# Design review: a minibinder for a CoA-binding domain-containing protein

The target is a CoA-binding domain-containing protein from unclassified Actinomycetota, or possibly one domain of it.

Target sequence: MTSERERFWEADSYAVVGRQTSRKAYPRITYGALKDLGKTVYAVDPDGGTVEDDAAYADFAALPGPVDAAVLELPREETAAWVARAADAGVRRIWIHQMTDTPEALAEAERRGLMVIAGHCAVMYVKPGFSGHAVHRGIWKLLGKY

Starting binder: GPSKEEKKRILLAIGAVLYPILMDYADDQVRYYRGDGDPEETMAALEAFLNEMRDAFDEMMEILLARIEAQ

The predicted pose of the binder on its target:
């Protein structure tokens, strides 16, 4: 009964890849939600810096330890490169955010033999409460797309 | 309890509130993730996403209205 998209969020540790500095930065929302769920989570931000008073890391190589999965929340044209970087770091399970699963990114993931979830918003699965994400979630559950 | 017509009126009112919330969310997603890639391919993908959101909302409303009518 639990979808593979739902099962993705049952892991213990995640890297959330994306730029976290904007006030509406979706990667920061995903990061915070995973922290609130008690997960081990690292922010991988090409711009570096901090996220919610934690260090952000410029690439997977800088992480303090391995992660079970990666969540890629990048602009469309950057996604394939970060699929490759995740694979190089030994990550075998990835979430490619909706609208950013370009043919190039999906081809790279297939070439690397990765388990991929695509076409869905991470925040819809990890953040409770009323929001546009909640409306999206409700529709998807009703239509059997969750 | 409320009549079928009252239930439909309430559902349509709720839908009128939810639709702009959904589409503001969809617009924010488009603005955040578009990037600088191929303009033609990017525009097609963004339009497809927005169409998917509108179509899904409409389908939800059809299902819920039909369930009320079938009571």
């Amino acid at each position: 009964m639990t979808s593979e998209r739902e099962r993705f969020w049952e892991a213990d540790s995640y890297a959330v890849v994306g730029r976290q500095t904007s006030r509406k930065a979706y990667p920061r929302i995903t990061y915070g939600a995973l922290k609130d769920l008690g997960k081990t989570v690292y922010a991988v931000d090409p711009d570096g810096g901090t996220v919610e008073d934690d260090a952000a890391y410029a690439d997977f190589a800088a992480l303090p330890g391995p992660v079970d999965a990666a969540v890629l929340e990048l602009p469309r044209e950057e996604t394939a490169a970060w699929v490759a970087r995740a694979a190089d770091a030994g990550v075998r399970r990835i979430w490619i955010h909706q609208m950013t699963d370009t043919p190039e990114a999906l081809a790279e993931a297939e070439r690397r033999g990765l388990m991929v979830i695509a076409g869905h918003c991470a925040v819809m699965y990890v953040k409770p409460g009323f929001s546009g994400h909640a409306v999206h979630r409700g529709i998807w559950k009703l239509l059997g797309k969750y | 309890g409320p009549s079928k017509e009252e239930k439909k009126r309430i559902l349509l009112a709720i839908g009128a509130v939810l639709y702009p919330i959904l589409m503001d969310y969809a617009d924010d997603q488009v603005r955040y993730y578009r990037g600088d890639g191929d303009p033609e391919e990017t525009m097609a993908a963004l339009e497809a996403f927005l169409n998917e959101m509108r179509d899904a909302f409409d389908e939800m409303m059809e299902i819920l209205l039909a369930r009320i009518e079938a009571q």

All structures and binding outcomes here are computational predictions, not measurements.

## 1. Candidate Y32F

Y32F is predicted to weaken binding severely relative to the template, the best design so far and for now the starting binder. Binder Y32 hydrogen-bonds to the backbone of target R19 and rests against target A25, Y26 and P27. Phenylalanine keeps the ring but lacks the hydroxyl, and the candidate cannot be placed reliably on the target. The hydroxyl probably anchors this end of helix 1, and Y32 stays.

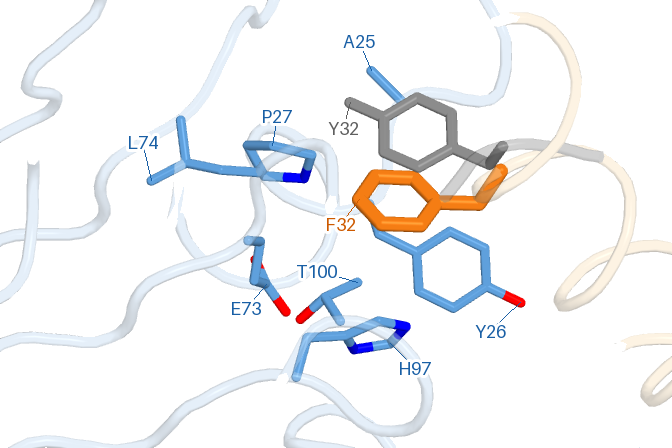
Y32F near target A25, Y26, P27 and E73, with the old side chain in gray, the new one in orange and target residues in blue. In every panel, a dashed line is a polar contact in that particular model; the discussion ignores those that don't recur across predictions.

## 2. Candidate A56N/F57V

With A56N/F57V, the modelled interface deteriorates sharply. On the template's helix 2, A56 meets target W140 and F57 meets target I139, whereas the candidate has no dependable binding pose. Asparagine may crowd the tryptophan, or valine may fall short of the isoleucine, but the effects cannot be separated. Neither swap is kept.

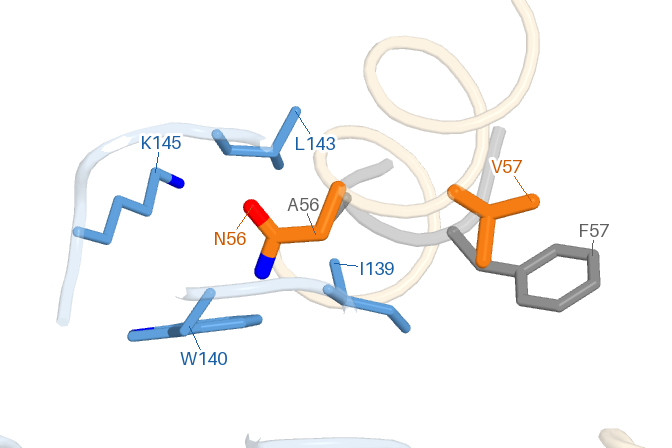
A56N/F57V laid onto the template's pose, beside target I139, W140, L143 and K145.

## 3. Candidate R34D

Predicted binding is reduced by R34D. In the binder's loop, R34 only grazes target R76 and E77, and with aspartate the binder's placement becomes uncertain. A negative charge near target E77 could be repulsive, although there are no reliable contacts to confirm this. The template keeps R34.

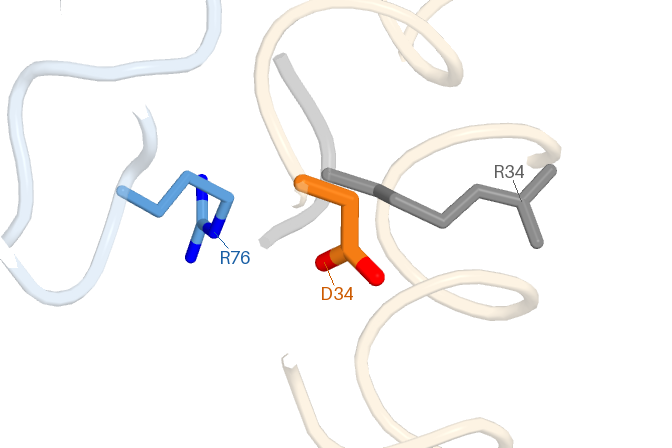
R34D shown with target R76.

## 4. Candidate M60F

M60F leaves predicted binding essentially unchanged. The phenylalanine on helix 2 covers target I139 and L142 as the methionine does, while nearby binder F57 loses touch with target I139. This nonpolar patch seems to accept either a flexible chain or a ring. With nothing gained, M60 remains.

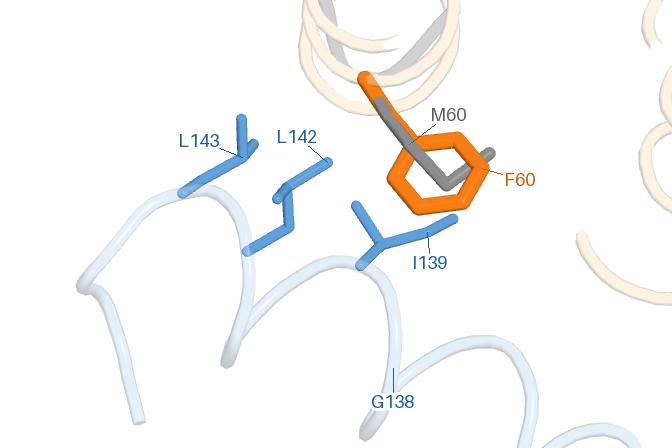
M60F beside target G138, I139, L142 and L143.

## 5. Candidate L22F

L22F is predicted to strengthen binding. From helix 1, both leucine and phenylalanine lie against target V135, H136 and I139. Since the partners are the same, the benefit plausibly comes from fit, with the flat ring covering this mostly nonpolar helical surface more snugly. The candidate becomes the template.

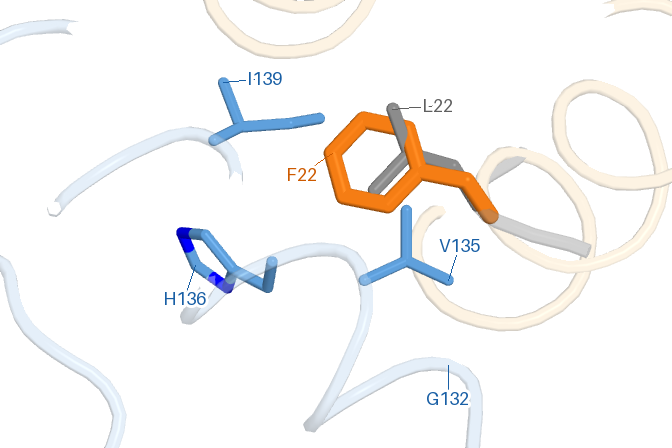
L22F against target G132, V135, H136 and I139.

## 6. Candidate R34W

R34W is predicted to destabilize the complex. The loop arginine's glancing contact with target R76 and E77 gives way to a tryptophan with no consistent partner. Binder Y32 gains a hydrogen bond to the target E73 backbone but leaves target A25, and binder M53 leaves target H136. The bulky ring may disturb the loop while burying little, and the swap is dropped.

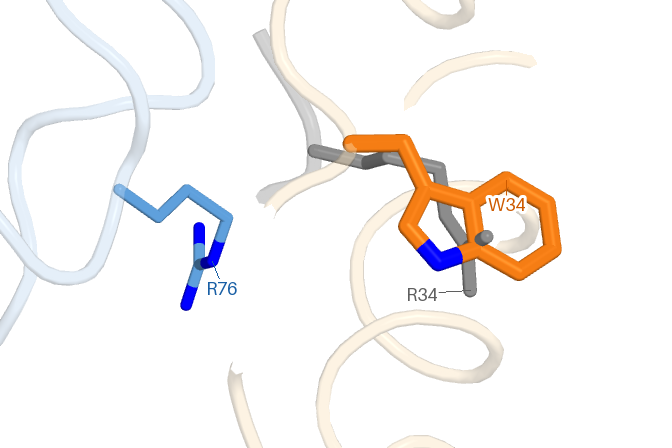
R34W shown with target R76.

## 7. Candidate G35S/A56S

The modelled interface improves with G35S/A56S. In the binder's loop, G35 skims target P75 and E77, while S35 makes no lasting contact. On helix 2, S56 keeps alanine's contact with target W140. Elsewhere, target M99 trades binder V30 for Q29, binder D38 and P39 approach target E77, and binder Y33 loses target Y26 and its backbone hydrogen bond to target R76.

Serine may restrict the loop at 35 or suit the partly polar surroundings at 56, but neither swap can be credited alone. Both enter the template.

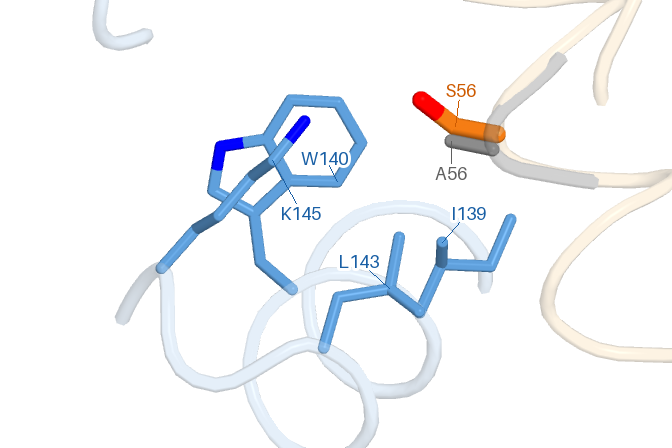
A56S among target I139, W140, L143 and K145.

## 8. Candidate S56E

S56E is predicted to be very harmful. Where serine simply touches target W140, glutamate also hydrogen-bonds to it, reaches target L143 and forms a salt bridge with target K145. However, binder E52 loses its own contacts with target W140 and K145, and binder Q29 loses its hydrogen bond to target Q98. The new acid probably competes with E52, one helical turn away, for the same partners. S56 stays.

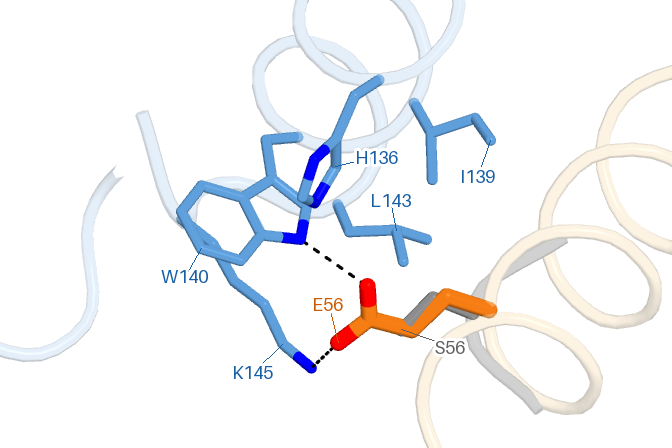
S56E among target H136, W140, L143 and K145.

## 9. Candidate Y33V

Y33V is predicted to be harmless, though it brings no gain. At the end of helix 1, tyrosine spans target E73, L74, H97, M99 and T100, while valine keeps target M99 and T100 and adds R76. Neighbours may compensate: binder V30 meets target M99, and binder Y32 meets target H97 while its hydrogen bond moves from the backbone of target R19 to that of E73. The template retains Y33.

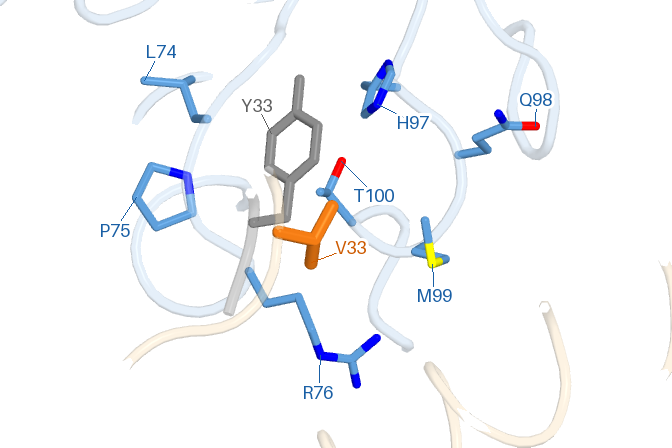
Y33V near target L74, R76, H97, M99 and T100.

## 10. Candidate F49Y

Predicted binding is greatly reduced by F49Y. Either ring on helix 2 sits against target Q98 and M99, but the added hydroxyl finds no hydrogen-bond partner on the target. Binder Y25 and Q29 lose their bonds to target Q98, while binder Y32 and S56 gain bonds elsewhere. Burying an unpaired polar group in a close-fitting site is a possible cause. F49 is retained.

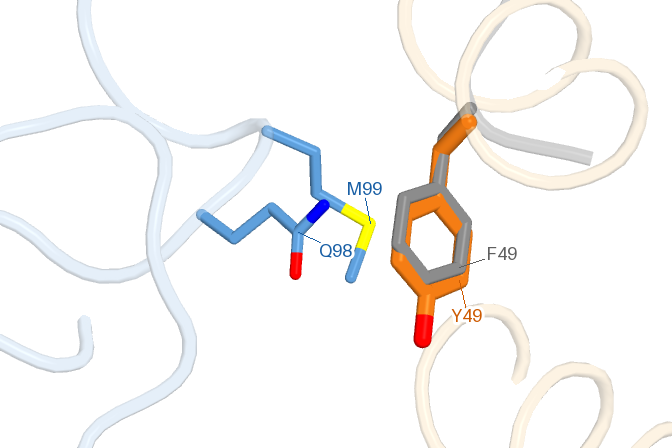
F49Y against target Q98 and M99.

## 11. Candidate F22H

F22H is predicted to destabilize the complex strongly. Histidine holds on to target V135 and I139 but loses phenylalanine's contact with target H136. Its smaller, more polar ring likely covers this patch poorly, and a new hydrogen bond from binder S56 to target K145 does not make up the difference. The template keeps F22.

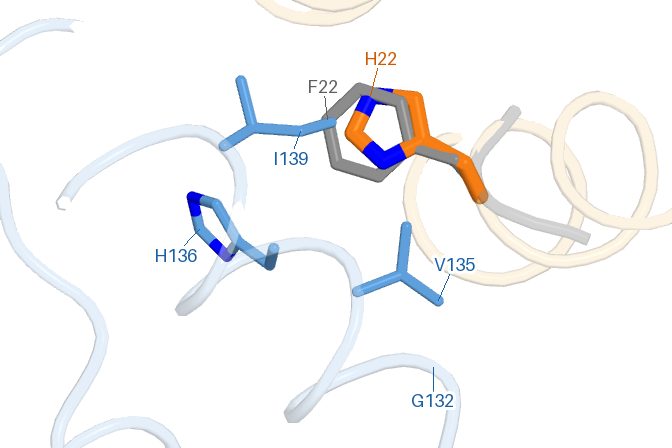
F22H beside target V135, H136 and I139.

## 12. Candidate P39H

With P39H, predicted binding is about the same. Histidine in the binder's loop leans on target E77 just as proline does, and binder D38 no longer sits close to that like charge. Any relief from repulsion seems small, or is offset by losing proline's rigidity. The swap is not carried forward.

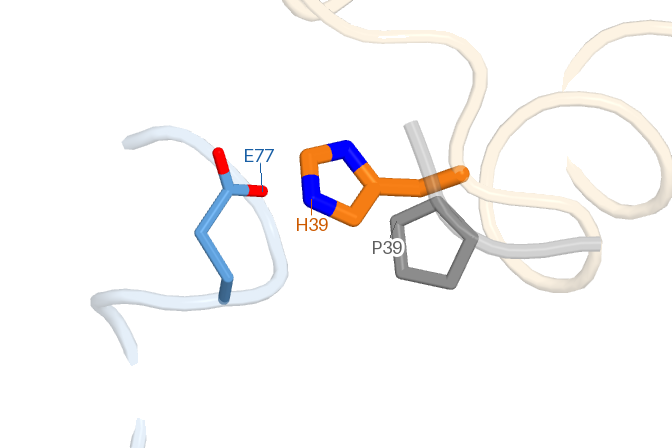
P39H next to target E77.

## 13. Candidate Y25Q

Y25Q is predicted to stabilize the complex. On helix 1, tyrosine hydrogen-bonds to target Q98 and H136 and lies against target G132, H133 and H136. Glutamine keeps only the G132 and H133 contacts, and binder Q29 also loses its bond to target Q98.

In exchange, binder Y32 settles against target R19 and bonds to the target E73 backbone, and binder F49 reaches target C121. The slimmer side chain may let these aromatic residues seat better. Q25 joins the template.

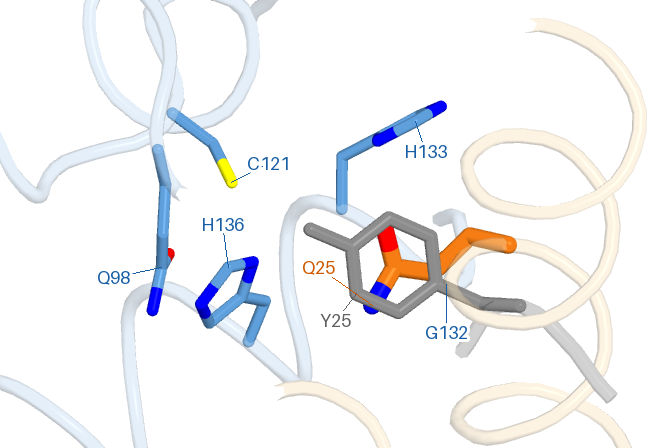
Y25Q among target Q98, C121, G132, H133 and H136.

## 14. Candidate Y32D/A45L

Y32D/A45L makes the modelled interface deteriorate badly. Binder Y32 bridges the backbones of target R19 and E73 and nestles against target R19, Y26 and P27, whereas aspartate offers only a hydrogen bond to the target Y26 backbone. On helix 2, L45 touches target R76 as alanine does. Binder Q29 and Y33 both lose target M99. Given Y32F, losing the tyrosine is the likelier cause, though A45L is not tested alone. Both swaps are discarded.

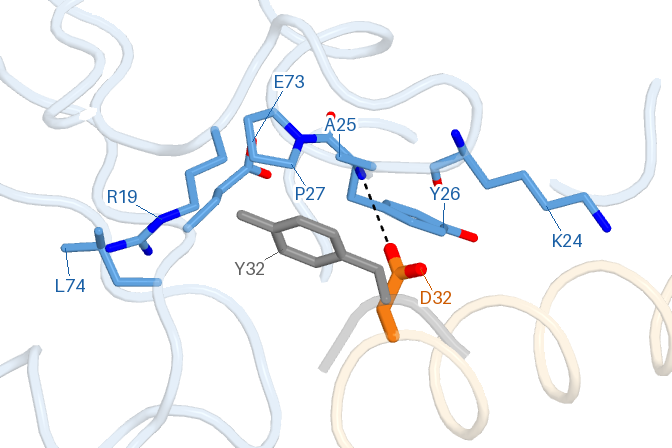
Y32D near target R19, Y26, P27 and E73.

## 15. Candidate F22S

F22S is predicted to weaken binding greatly. Serine hydrogen-bonds to target H136 through both backbone and side chain, but gives up the ring's packing across target V135, H136 and I139. Farther away, binder Y32 no longer rests on target R19, and binder F49 leaves target C121. Polar bonds appear to be a poor substitute for nonpolar burial here, so F22 stays.

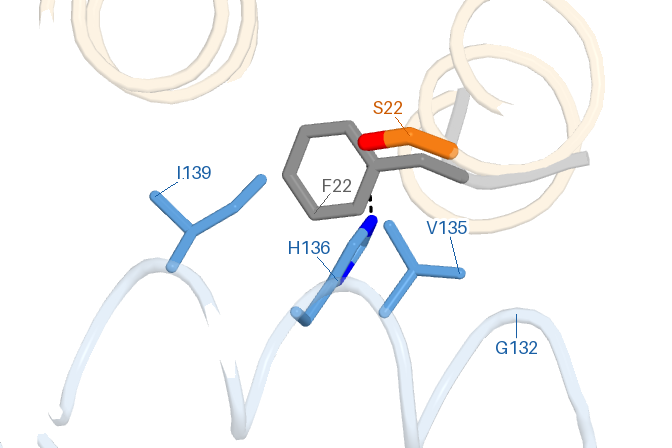
F22S facing target V135, H136 and I139.

## 16. Candidate F49W/E59R

F49W/E59R is predicted to be harmful. Binder W49 keeps target Q98 and M99 and adds a hydrogen bond to Q98, but loses target C121. Binder R59 lies on target L143 as glutamate does. On helix 1, binder Q29 gains a bond to target Q98 while losing its bond to target Y26 and its contact with M99. The larger ring may displace its neighbours, though the charge reversal could also contribute. Neither swap is adopted.

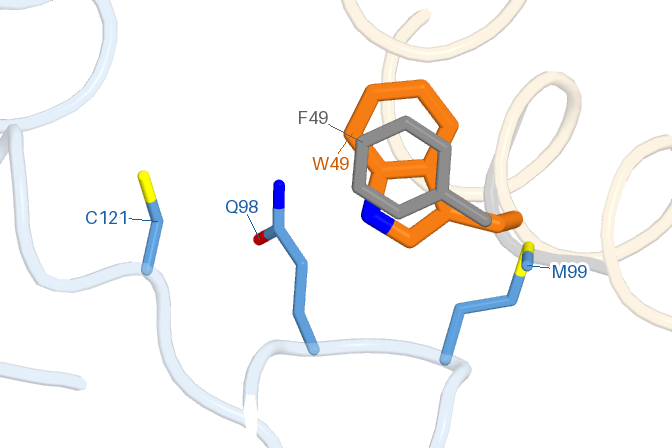
F49W beside target Q98, M99 and C121.

## 17. Candidate E59V

Predicted binding is effectively unchanged by E59V. Valine takes over glutamate's contact with target L143, and the surrounding contacts hold. This helix 2 position apparently does not depend on a negative charge. The template continues with E59.

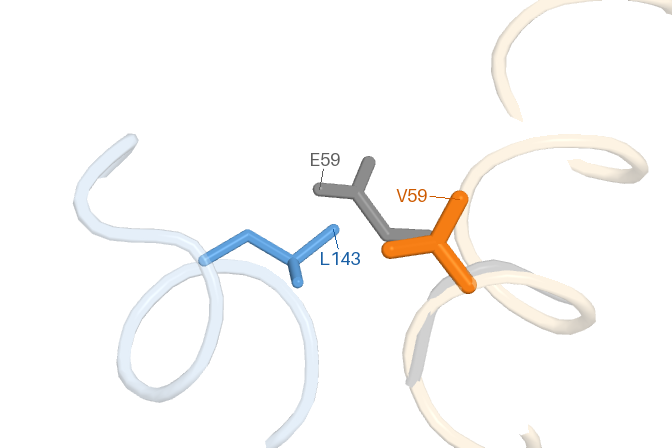
E59V next to target L143.

## 18. Candidate L46E/F57S

The modelled interface deteriorates under L46E/F57S. On helix 2, binder L46 covers target M99 and F57 covers target I139, but their polar replacements hardly reach those partners. Helix 1 contacts also shift, with binder V30 replacing Q29 against target M99. Lost hydrophobic packing is a reasonable explanation, although each swap's share is unknown. Both are left out.

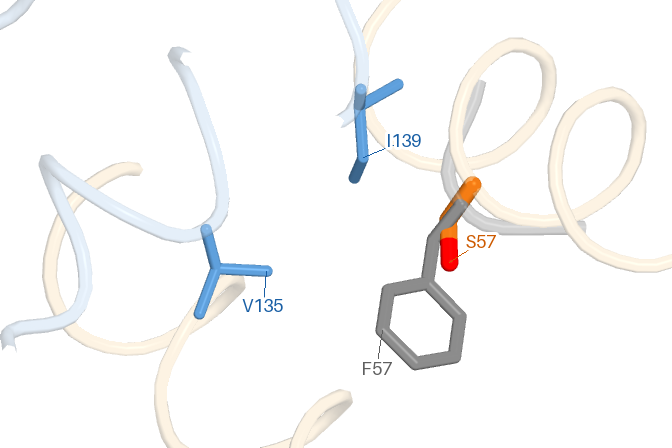
F57S near target V135 and I139.

## 19. Candidate F22W

F22W sharply reduces predicted binding. Tryptophan keeps phenylalanine's contacts with target V135, H136 and I139 and extends to target W140. Along helix 1, however, binder L18 and I21 lose target F130, and binder Q25 loses target H133. The ring is probably too large and levers the helix away. F22 remains.

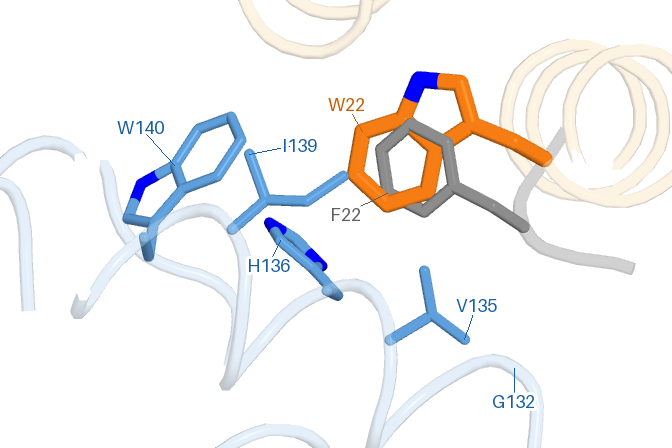
F22W against target V135, H136, I139 and W140.

## The resulting design

The best design is the template from candidate 13, carrying L22F/Y25Q/G35S/A56S. Its predicted binding is much improved over the starting binder, and its interface is modelled with confidence.

Final binder: GPSKEEKKRILLAIGAVLYPIFMDQADDQVRYYRSDGDPEETMAALEAFLNEMRDSFDEMMEILLARIEAQ

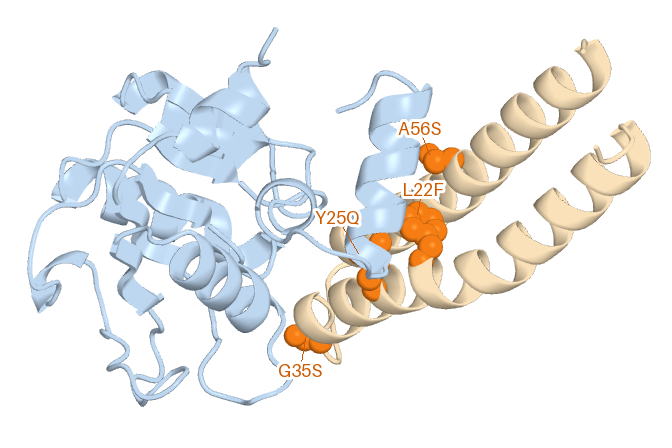
The final complex, with the target in pale blue, the binder in pale orange and the L22F/Y25Q/G35S/A56S side chains as orange spheres.

## What this target wants from a binder

The predictions favor closely fitted aromatic residues at binder positions 22, 32 and 49. Position 22 does best with phenylalanine against target V135, H136 and I139: leucine is less favorable, and histidine, serine and tryptophan are far less so. Position 32 calls for tyrosine, whose hydroxyl can reach the target backbone at R19 and E73. Position 49 favors phenylalanine, without an added hydroxyl, against target Q98, M99 and C121.

Around these anchors, the predictions prefer glutamine to tyrosine at binder position 25 and support a small residue at 56. The serines at 35 and 56 are supported only as a pair, and the case for keeping binder L46 and F57 hydrophobic also rests on paired swaps. Binder positions 33, 39, 59 and 60 each tolerate the single swap tried there.

The changes to avoid are resizing the anchors or making them more polar, removing the Y32 hydroxyl, placing glutamate at binder position 56 beside E52, and putting aspartate or tryptophan at 34. In these models, extra hydrogen bonds and salt bridges do not by themselves improve predicted binding, so a swap is best judged together with what its neighbours gain or lose.